Biochemist: The target is lactoylglutathione lyase, the glyoxalase enzyme that helps cells clear toxic methylglyoxal. Here is its sequence, then that of the 64-residue minibinder we start from.
Target: MKMKYTILYVNDVEASIHFYQHVLGFPIKLRVESYVEFDTGDVTLSINSRQDVKEALGLPVPEANQASHTFEIGFVVDDVEQTIASMKKKGVSIIKEPAKKPWGQTVAYVSDPDGHFIEICDAVS
Starting binder: GPRRRVDSPLRAGHSVYRVTAVEEIADDGDLVTYAAEAYDENGNERVLKISLAKEELDRIFPPN

Predicted complex (target, then binder):
Amino acid sequence: MKMKYTILYVNDVEASIHFYQHVLGFPIKLRVESYVEFDTGDVTLSINSRQDVKEALGLPVPEANQASHTFEIGFVVDDVEQTIASMKKKGVSIIKEPAKKPWGQTVAYVSDPDGHFIEICDAVS
Amino acid sequence: GPRRRVDSPLRAGHSVYRVTAVEEIADDGDLVTYAAEAYDENGNERVLKISLAKEELDRIFPPN
Repeated sequence: MKMKYTILYVNDVEASIHFYQHVLGFPIKLRVESYVEFDTGDVTLSINSRQDVKEALGLPVPEANQASHTFEIGFVVDDVEQTIASMKKKGVSIIKEPAKKPWGQTVAYVSDPDGHFIEICDAVS
Repeated sequence: GPRRRVDSPLRAGHSVYRVTAVEEIADDGDLVTYAAEAYDENGNERVLKISLAKEELDRIFPPN
């Protein structure tokens, strides 16, 4: 058993494409209608329309403002301060400013367009 | 652009298609868009718009 991909459900596919491709810098690997896969390394991060998934499968997909915020997606970057500064200029919602942890890692948190929690951190030194 | 005959499964999230041909209709340098002749899981014929990174074509749609 291997984890191959995760699928985030999103309200606005084009807004999420802008966030993951143009703000975070992940190229699109595949798109079929509202389903999009990004080149994020060993595990594929993907998105699909909340409405299309709800209609096609009958899954009880909540609206973004009623979705659970019980997970996060982490990305390792070379410079957390610089990455967050760039994201601010692009209008990204910053949840927690960069802070250096006792173990030496710098960690920050941002939100994607649907409110998914995104952790931006550097490698543990 | 040139039409390629294929015989490939394509998973698009919760949908699965059997793709039988792809033809390039756009290329923006990094992402190439195809018109794809396909059948859905119920056997209904579909024409899909599929966009791929260039390096993915031969992996996902090897020539038939």
What does the site look like?

Structural biologist: These structures and binding effects were all computed, not measured in the lab. The site has two parts. One is a strand surface, with the target's K29 to Y35 at its edge and Y5, I7, Y9 and N48 nearby. The other is a helix running from D52 to L57. The binder's strand 4 pairs with the target's edge strand through the backbone of S51 and A53, while I50 and L52 cover V32 and L30. On strand 1, L10, R11 and A12 meet L30, Y5, V32 and Y35. H14, in the loop after it, reaches Y9, V53 and L57.

Biochemist: The first step pairs A12F, on strand 1, with E56G, on the binder's helix near the target's K29. What happens?

Structural biologist: The double mutant is inferior by the score, so the start remains the working design. F12 still touches V32 and Y35, as A12 does, but G56 loses E56's contact with K29. Removing a negative charge beside a lysine may contribute, though the two mutations can't be separated.

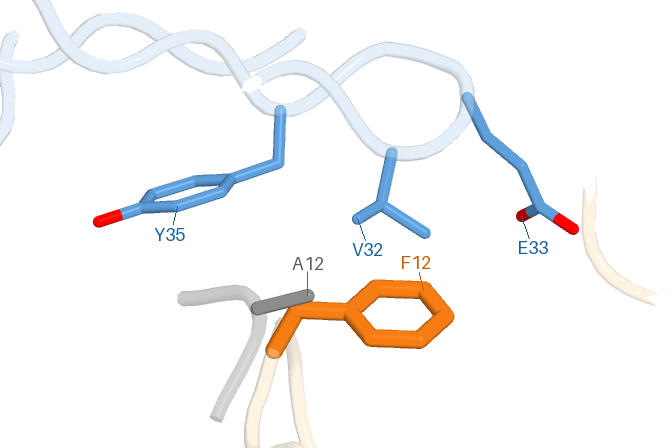
The A12F mutation beside the target's V32, E33 and Y35, with the old side chain gray, the new one orange and the target blue. In every panel, a dashed line is a polar contact in that particular model; the text goes by what most predictions agree on, which may be fewer bonds.

Biochemist: Next, H14P in the loop, with E23R on strand 2, where E23 touches nothing on the target. How does that pair do?

Structural biologist: It is level with the working design, which is kept. P14 gives up the hydrogen bond to Y9 and the contact with V53, holding only L57, and R23 makes no steady contact either. So losing the Y9 bond need not be costly, at least in this pairing.

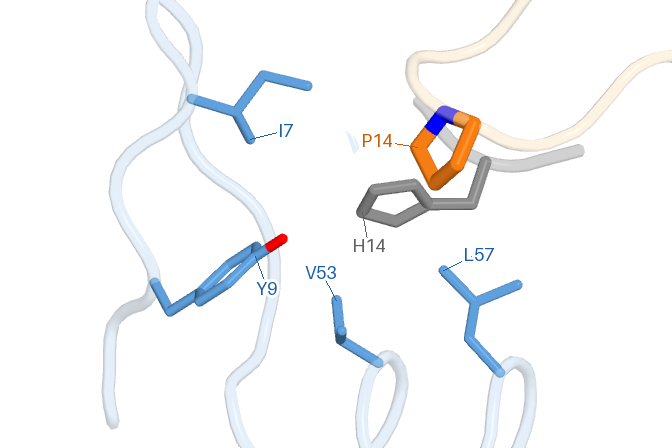
The H14P mutation near the target's I7, Y9, V53 and L57.

Biochemist: Then A53F, at the strand 4 position whose backbone pairs with K29, together with E56K on the helix?

Structural biologist: Predicted affinity decreases, and the working design stands. F53 spreads over P27, I28, K29 and D39, yet the backbone pairing with K29 disappears. K56 also loses E56's contact with K29, and two lysines would be expected to repel. Either change could be responsible.

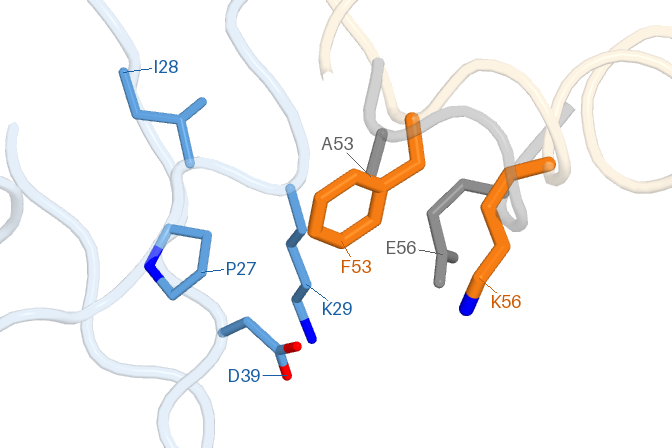
The A53F and E56K mutations near the target's P27, I28, K29 and D39.

Biochemist: What about G13V, in the loop before H14, with I50V on strand 4?

Structural biologist: This one is inferior too and isn't carried forward. G13 only grazes Y5, I7 and Y35, whereas V13 rests against D52, and A12 loses its contact with Y35. V50 still covers V32. A bulkier residue at 13 may disturb the loop's fit, but the smaller side chain at 50 could also matter.

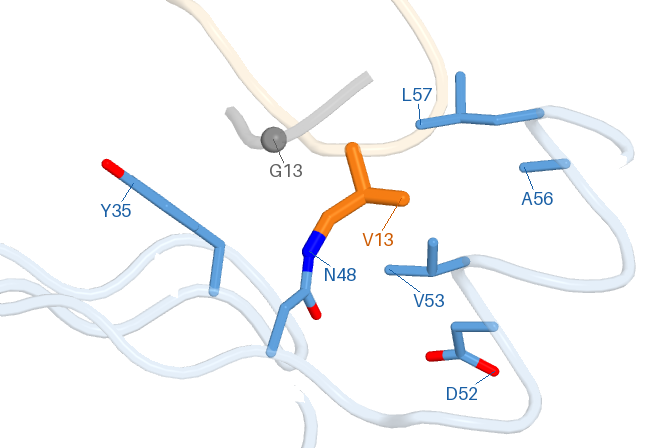
The G13V mutation near the target's Y35, N48, D52, V53, A56 and L57, with the old binder laid onto the new pose.

Biochemist: The next step puts a lysine in the loop, H14K, and a tyrosine on strand 4, I50Y. Does the score move?

Structural biologist: It moves down: predicted affinity decreases, and the working design is unchanged. K14 keeps L57 but loses Y9 and V53. Y50 holds V32 and adds L30, so contacts alone don't settle which mutation costs more. A charged side chain against nonpolar L57 is one possible reason.

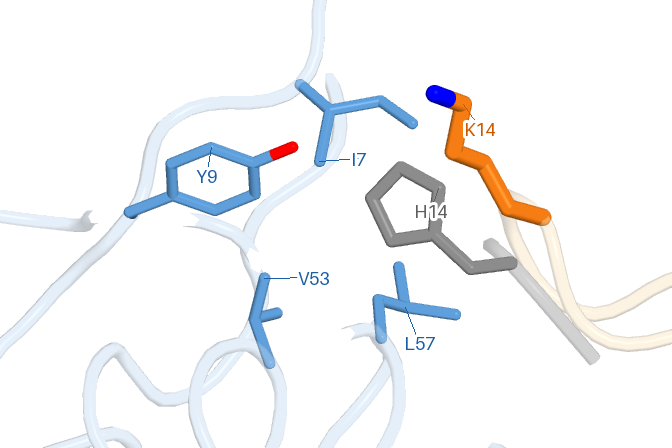
The H14K mutation near the target's I7, Y9, V53 and L57.

Biochemist: And A12S on strand 1 with H14Y in the loop?

Structural biologist: By the score, that is inferior, so neither is kept. S12 touches the same V32 and Y35 as A12. Y14 trades the hydrogen bond to Y9 for contact with A56, alongside V53 and L57. Most of the contacts survive, and they leave the result unexplained.

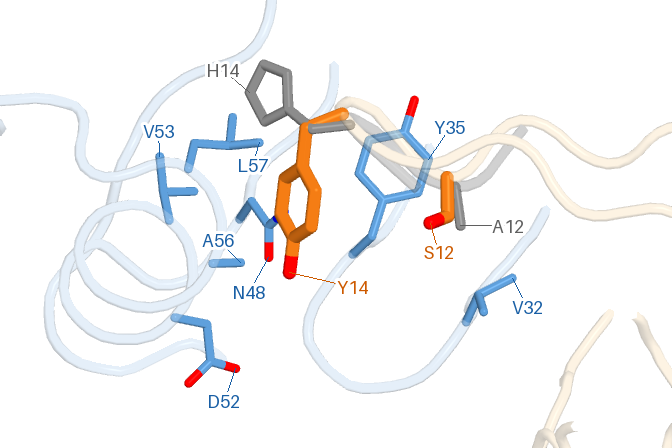
The A12S and H14Y mutations near the target's V32, Y35, N48, D52, V53, A56 and L57.

Biochemist: Now a larger aromatic, H14W, along with A53D on strand 4?

Structural biologist: Predicted affinity decreases again, and the working design stays. W14 touches only L57. D53 loses the backbone pairing with K29, and E56 drops its own contact there. The lost pairing is a plausible cause, since it also goes missing with A53F, but W14 isn't cleared.

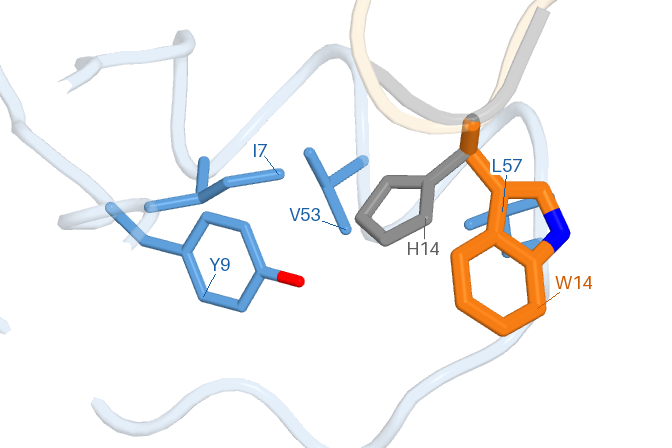
The H14W mutation near the target's I7, Y9, V53 and L57.

Biochemist: Position 13 comes up again with G13L, this time beside S51W on strand 4. What is the result?

Structural biologist: The pair is inferior and is set aside. L13 makes only glancing contact with N48, V53 and L57, while H14 loses both Y9 and V53. W51 keeps its backbone pairing with R31 and adds side-chain contact. As with G13V, added bulk in the loop may be displacing its neighbors.

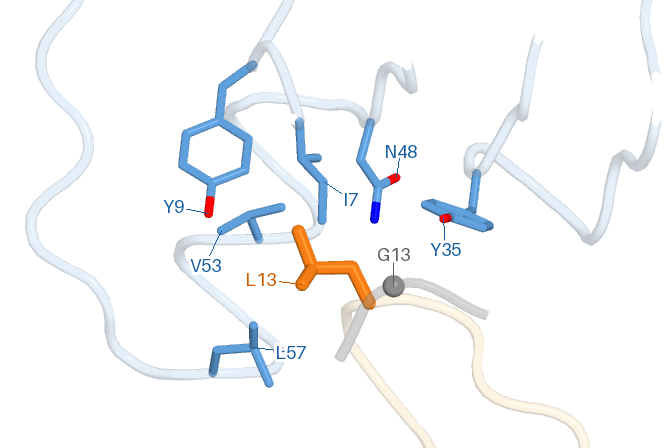
The G13L mutation near the target's I7, Y9, Y35, N48, V53 and L57.

Biochemist: The loop changes again with H14Q, joined by P63R near the binder's C-terminus, where P63 has no target contact. How does it fare?

Structural biologist: This pair is superior by the score and becomes the working design. Q14 hydrogen-bonds to both Y9 and N48 and still rests on L57, though it leaves V53. R63 touches nothing steadily. A polar, uncharged side chain suits the polar groups there, but the pairing doesn't show which mutation brings the gain.

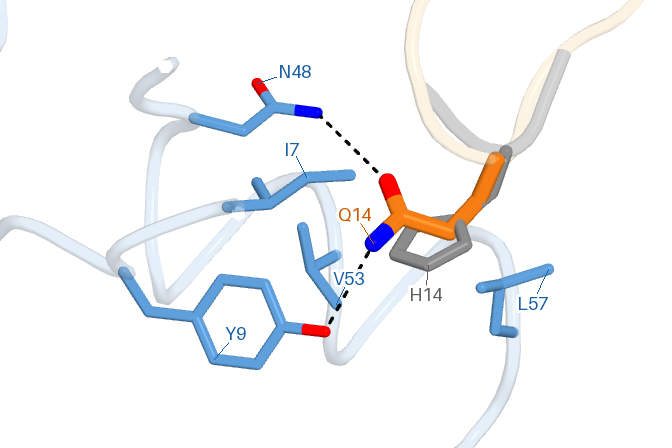
The H14Q mutation near the target's I7, Y9, N48, V53 and L57.

Biochemist: From that new working design, K49H on strand 4 is combined with E55Q, on the helix near the target's D39. What changes?

Structural biologist: Almost nothing: the score is about equal, and the working design is retained. H49 keeps the backbone hydrogen bonds to E33 that K49 makes. Q55 removes a negative charge sitting close to D39, with no visible benefit. At 49, the backbone probably matters more than the side chain.

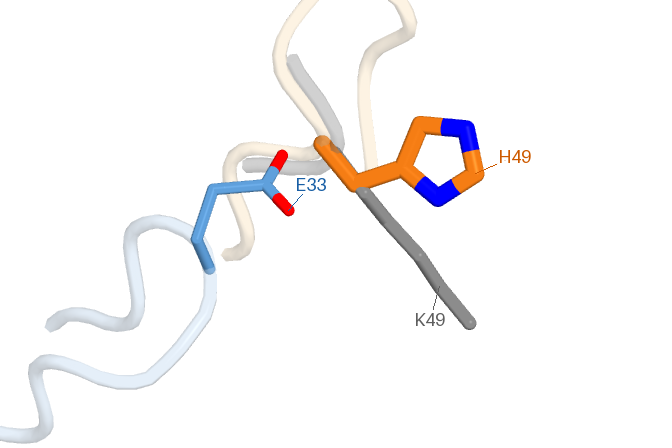
The K49H mutation beside the target's E33.

Biochemist: Two strand 4 leucines change next, L48H and L52Y. L48 lies against E33, and L52 against L30. What comes of it?

Structural biologist: Predicted affinity falls sharply, and both are dropped. Y52 still covers L30, and the backbone of H48 bonds to E33, but K49 loses part of its own backbone pairing with E33. That disturbed pairing may explain some of the loss; the step can't say which leucine matters more.

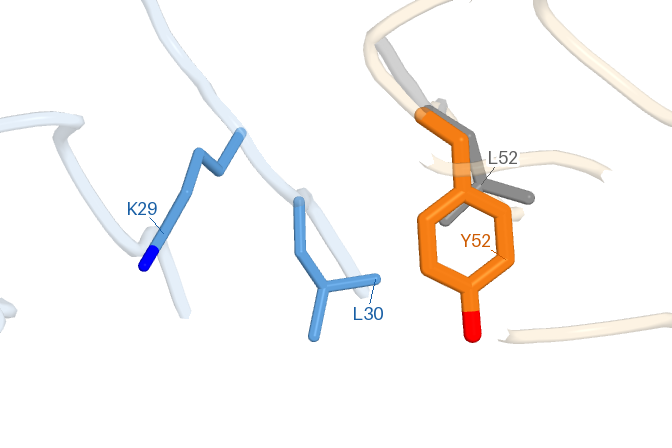
The L52Y mutation near the target's K29 and L30.

Biochemist: What if the loop returns to histidine, Q14H, while K49 becomes threonine, K49T?

Structural biologist: The score barely shifts, so the working design keeps Q14 and K49. H14 bonds to Y9 and regains V53 but gives up N48. T49 retains the backbone bonds to E33. Histidine and glutamine therefore look close to interchangeable here, which leaves the source of the earlier gain open.

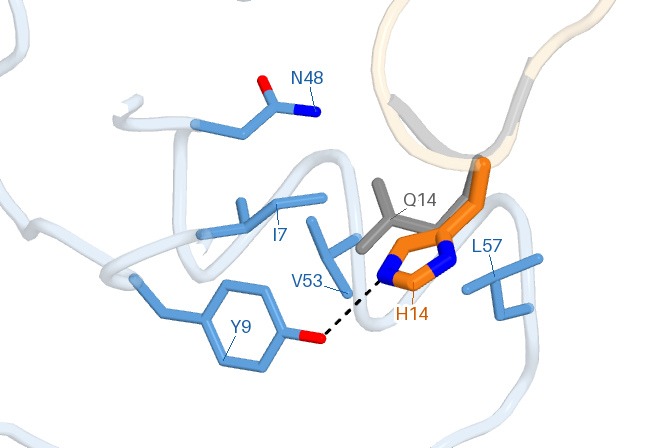
The Q14H mutation near the target's I7, Y9, N48, V53 and L57.

Biochemist: Then Q14R in the loop, with I50L on strand 4?

Structural biologist: That combination is inferior, and the working design holds. R14 loses the hydrogen bonds to Y9 and N48, keeping only L57. L50 has just loose contact around V32, where I50 sits firmly. The weaker cover of V32 is a reasonable suspect, as is the charge at 14.

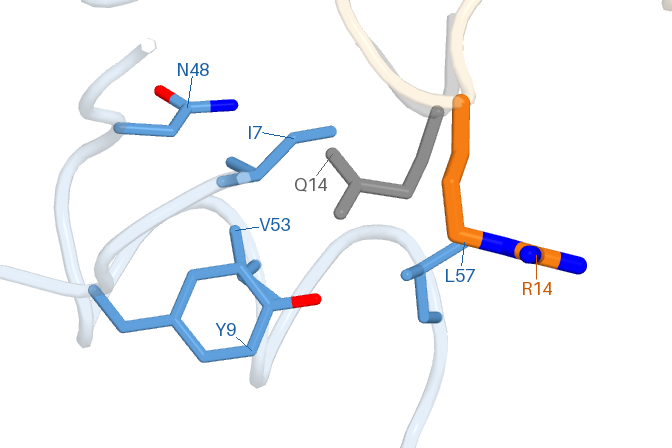
The Q14R mutation near the target's I7, Y9, N48, V53 and L57.

Biochemist: Back on strand 4, how do L48D and I50V fare together?

Structural biologist: Predicted affinity decreases, so neither is adopted. D48 has no steady contact, and K49 loses its backbone bonds to E33. V50 still covers V32. An aspartate placed near E33 would be expected to repel it, which could loosen the strand, though I50V may add to the loss.

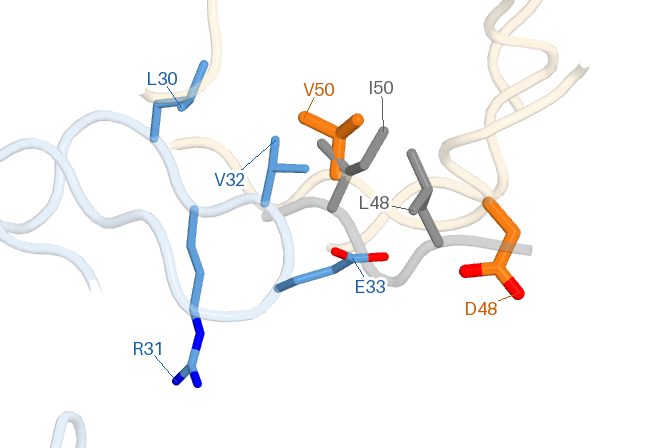
The L48D and I50V mutations near the target's L30, R31, V32 and E33.

Biochemist: The next pair is S15R, at the start of strand 2, and L57I on the binder's helix. Neither S15 nor the binder's L57 has a steady target contact. What do they do?

Structural biologist: Together they are superior by the score, and they become the new working design. R15 forms a salt bridge with D52 and lies against A56, while I57 still touches nothing. Q14 shifts, losing Y9 but gaining V53 and keeping N48. Opposite charges at R15 and D52 offer a likely reason, though L57I isn't tested alone.

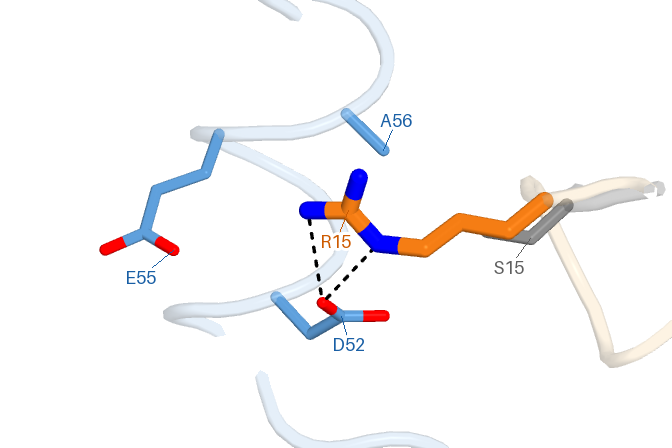
The S15R mutation near the target's D52, E55 and A56.

Biochemist: With R15 in place, what do Q14L and L31N do? L31 is on strand 3, against I28.

Structural biologist: They give an inferior design, and the working one is kept. L14 touches the target's L57 and L59 but loses the bond to N48 and the contact with V53. N31 swaps its nonpolar contact for a hydrogen bond to the backbone of I28. R15 also loses its salt bridge with D52, which may be part of the cost.

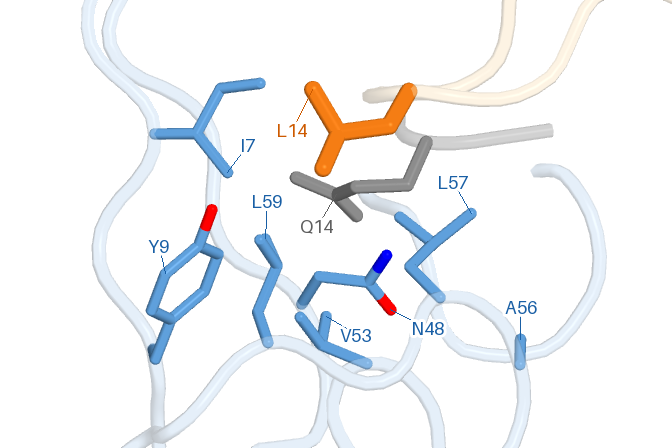
The Q14L mutation near the target's I7, Y9, N48, V53, A56, L57 and L59.

Biochemist: Now two aromatics: L10Y on strand 1 and R15W on strand 2. Where does the score go?

Structural biologist: Predicted affinity drops by a wide margin, and neither is accepted. Y10 still meets V32. W15 touches more residues, N48, D52, V53 and A56, and bonds to S34, but it can't replace the arginine's charge pairing with D52, a possible part of the loss. A53 also loses its backbone pairing with K29. More contact at one position doesn't guarantee a better score.

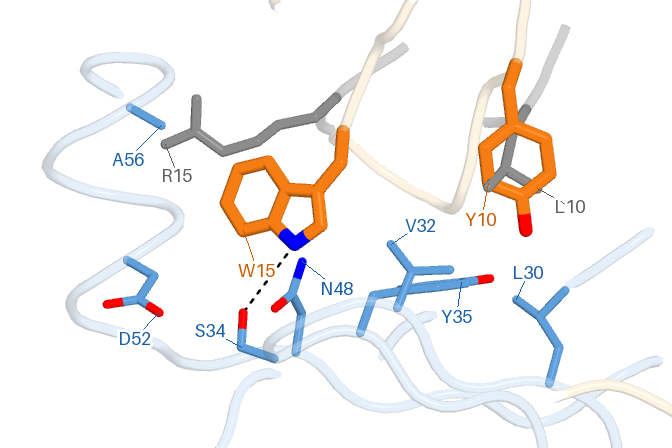
The L10Y and R15W mutations near the target's L30, V32, S34, Y35, N48, D52 and A56.

Biochemist: So the overall best is the design carrying H14Q, S15R, L57I and P63R, and it ranks far above the start.
Final binder: GPRRRVDSPLRAGQRVYRVTAVEEIADDGDLVTYAAEAYDENGNERVLKISLAKEEIDRIFPRN

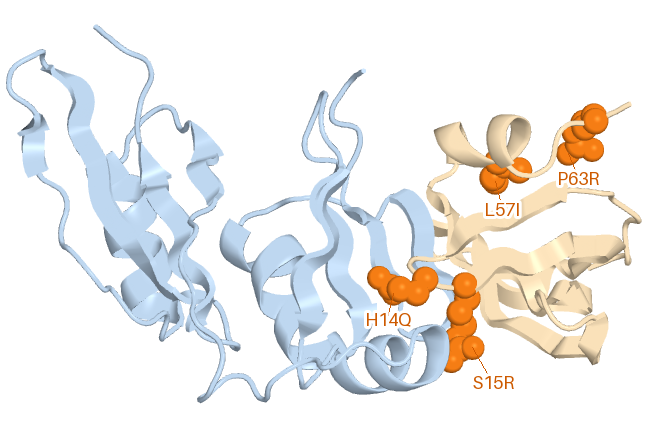
The whole final complex, target pale blue and binder pale orange, with the side chains that differ from the start as orange spheres.

Biochemist: What does this target want from a binder?

Structural biologist: The predictions favor a strand 4 that stays paired with the target's edge strand, through the backbones of K49, S51 and A53. Alanine suits 53: both replacements lose that pairing and score lower. Position 49 tolerates histidine or threonine, since the backbone seems to do the work. Isoleucine is the safest choice at 50, over V32, and leucines are favored at 48, 52, 10 and 31, though each was changed only alongside something else.

Biochemist: And around the loop and the helix?

Structural biologist: The predictions favor keeping glycine at 13 and alanine at 12. At 14, glutamine or histidine does well and proline once broke even, while lysine, arginine, leucine, tyrosine and tryptophan all sit in lower-scoring pairs. At 15, arginine is favored, facing D52. Glutamate at 56 suits K29, and both steps that replace it score lower. Avoid negative charge near E33, and don't trade backbone pairing or a salt bridge for sheer bulk. Because every step joins two mutations, these are leanings rather than proofs, and the contributions of R63 and I57 remain unexplained.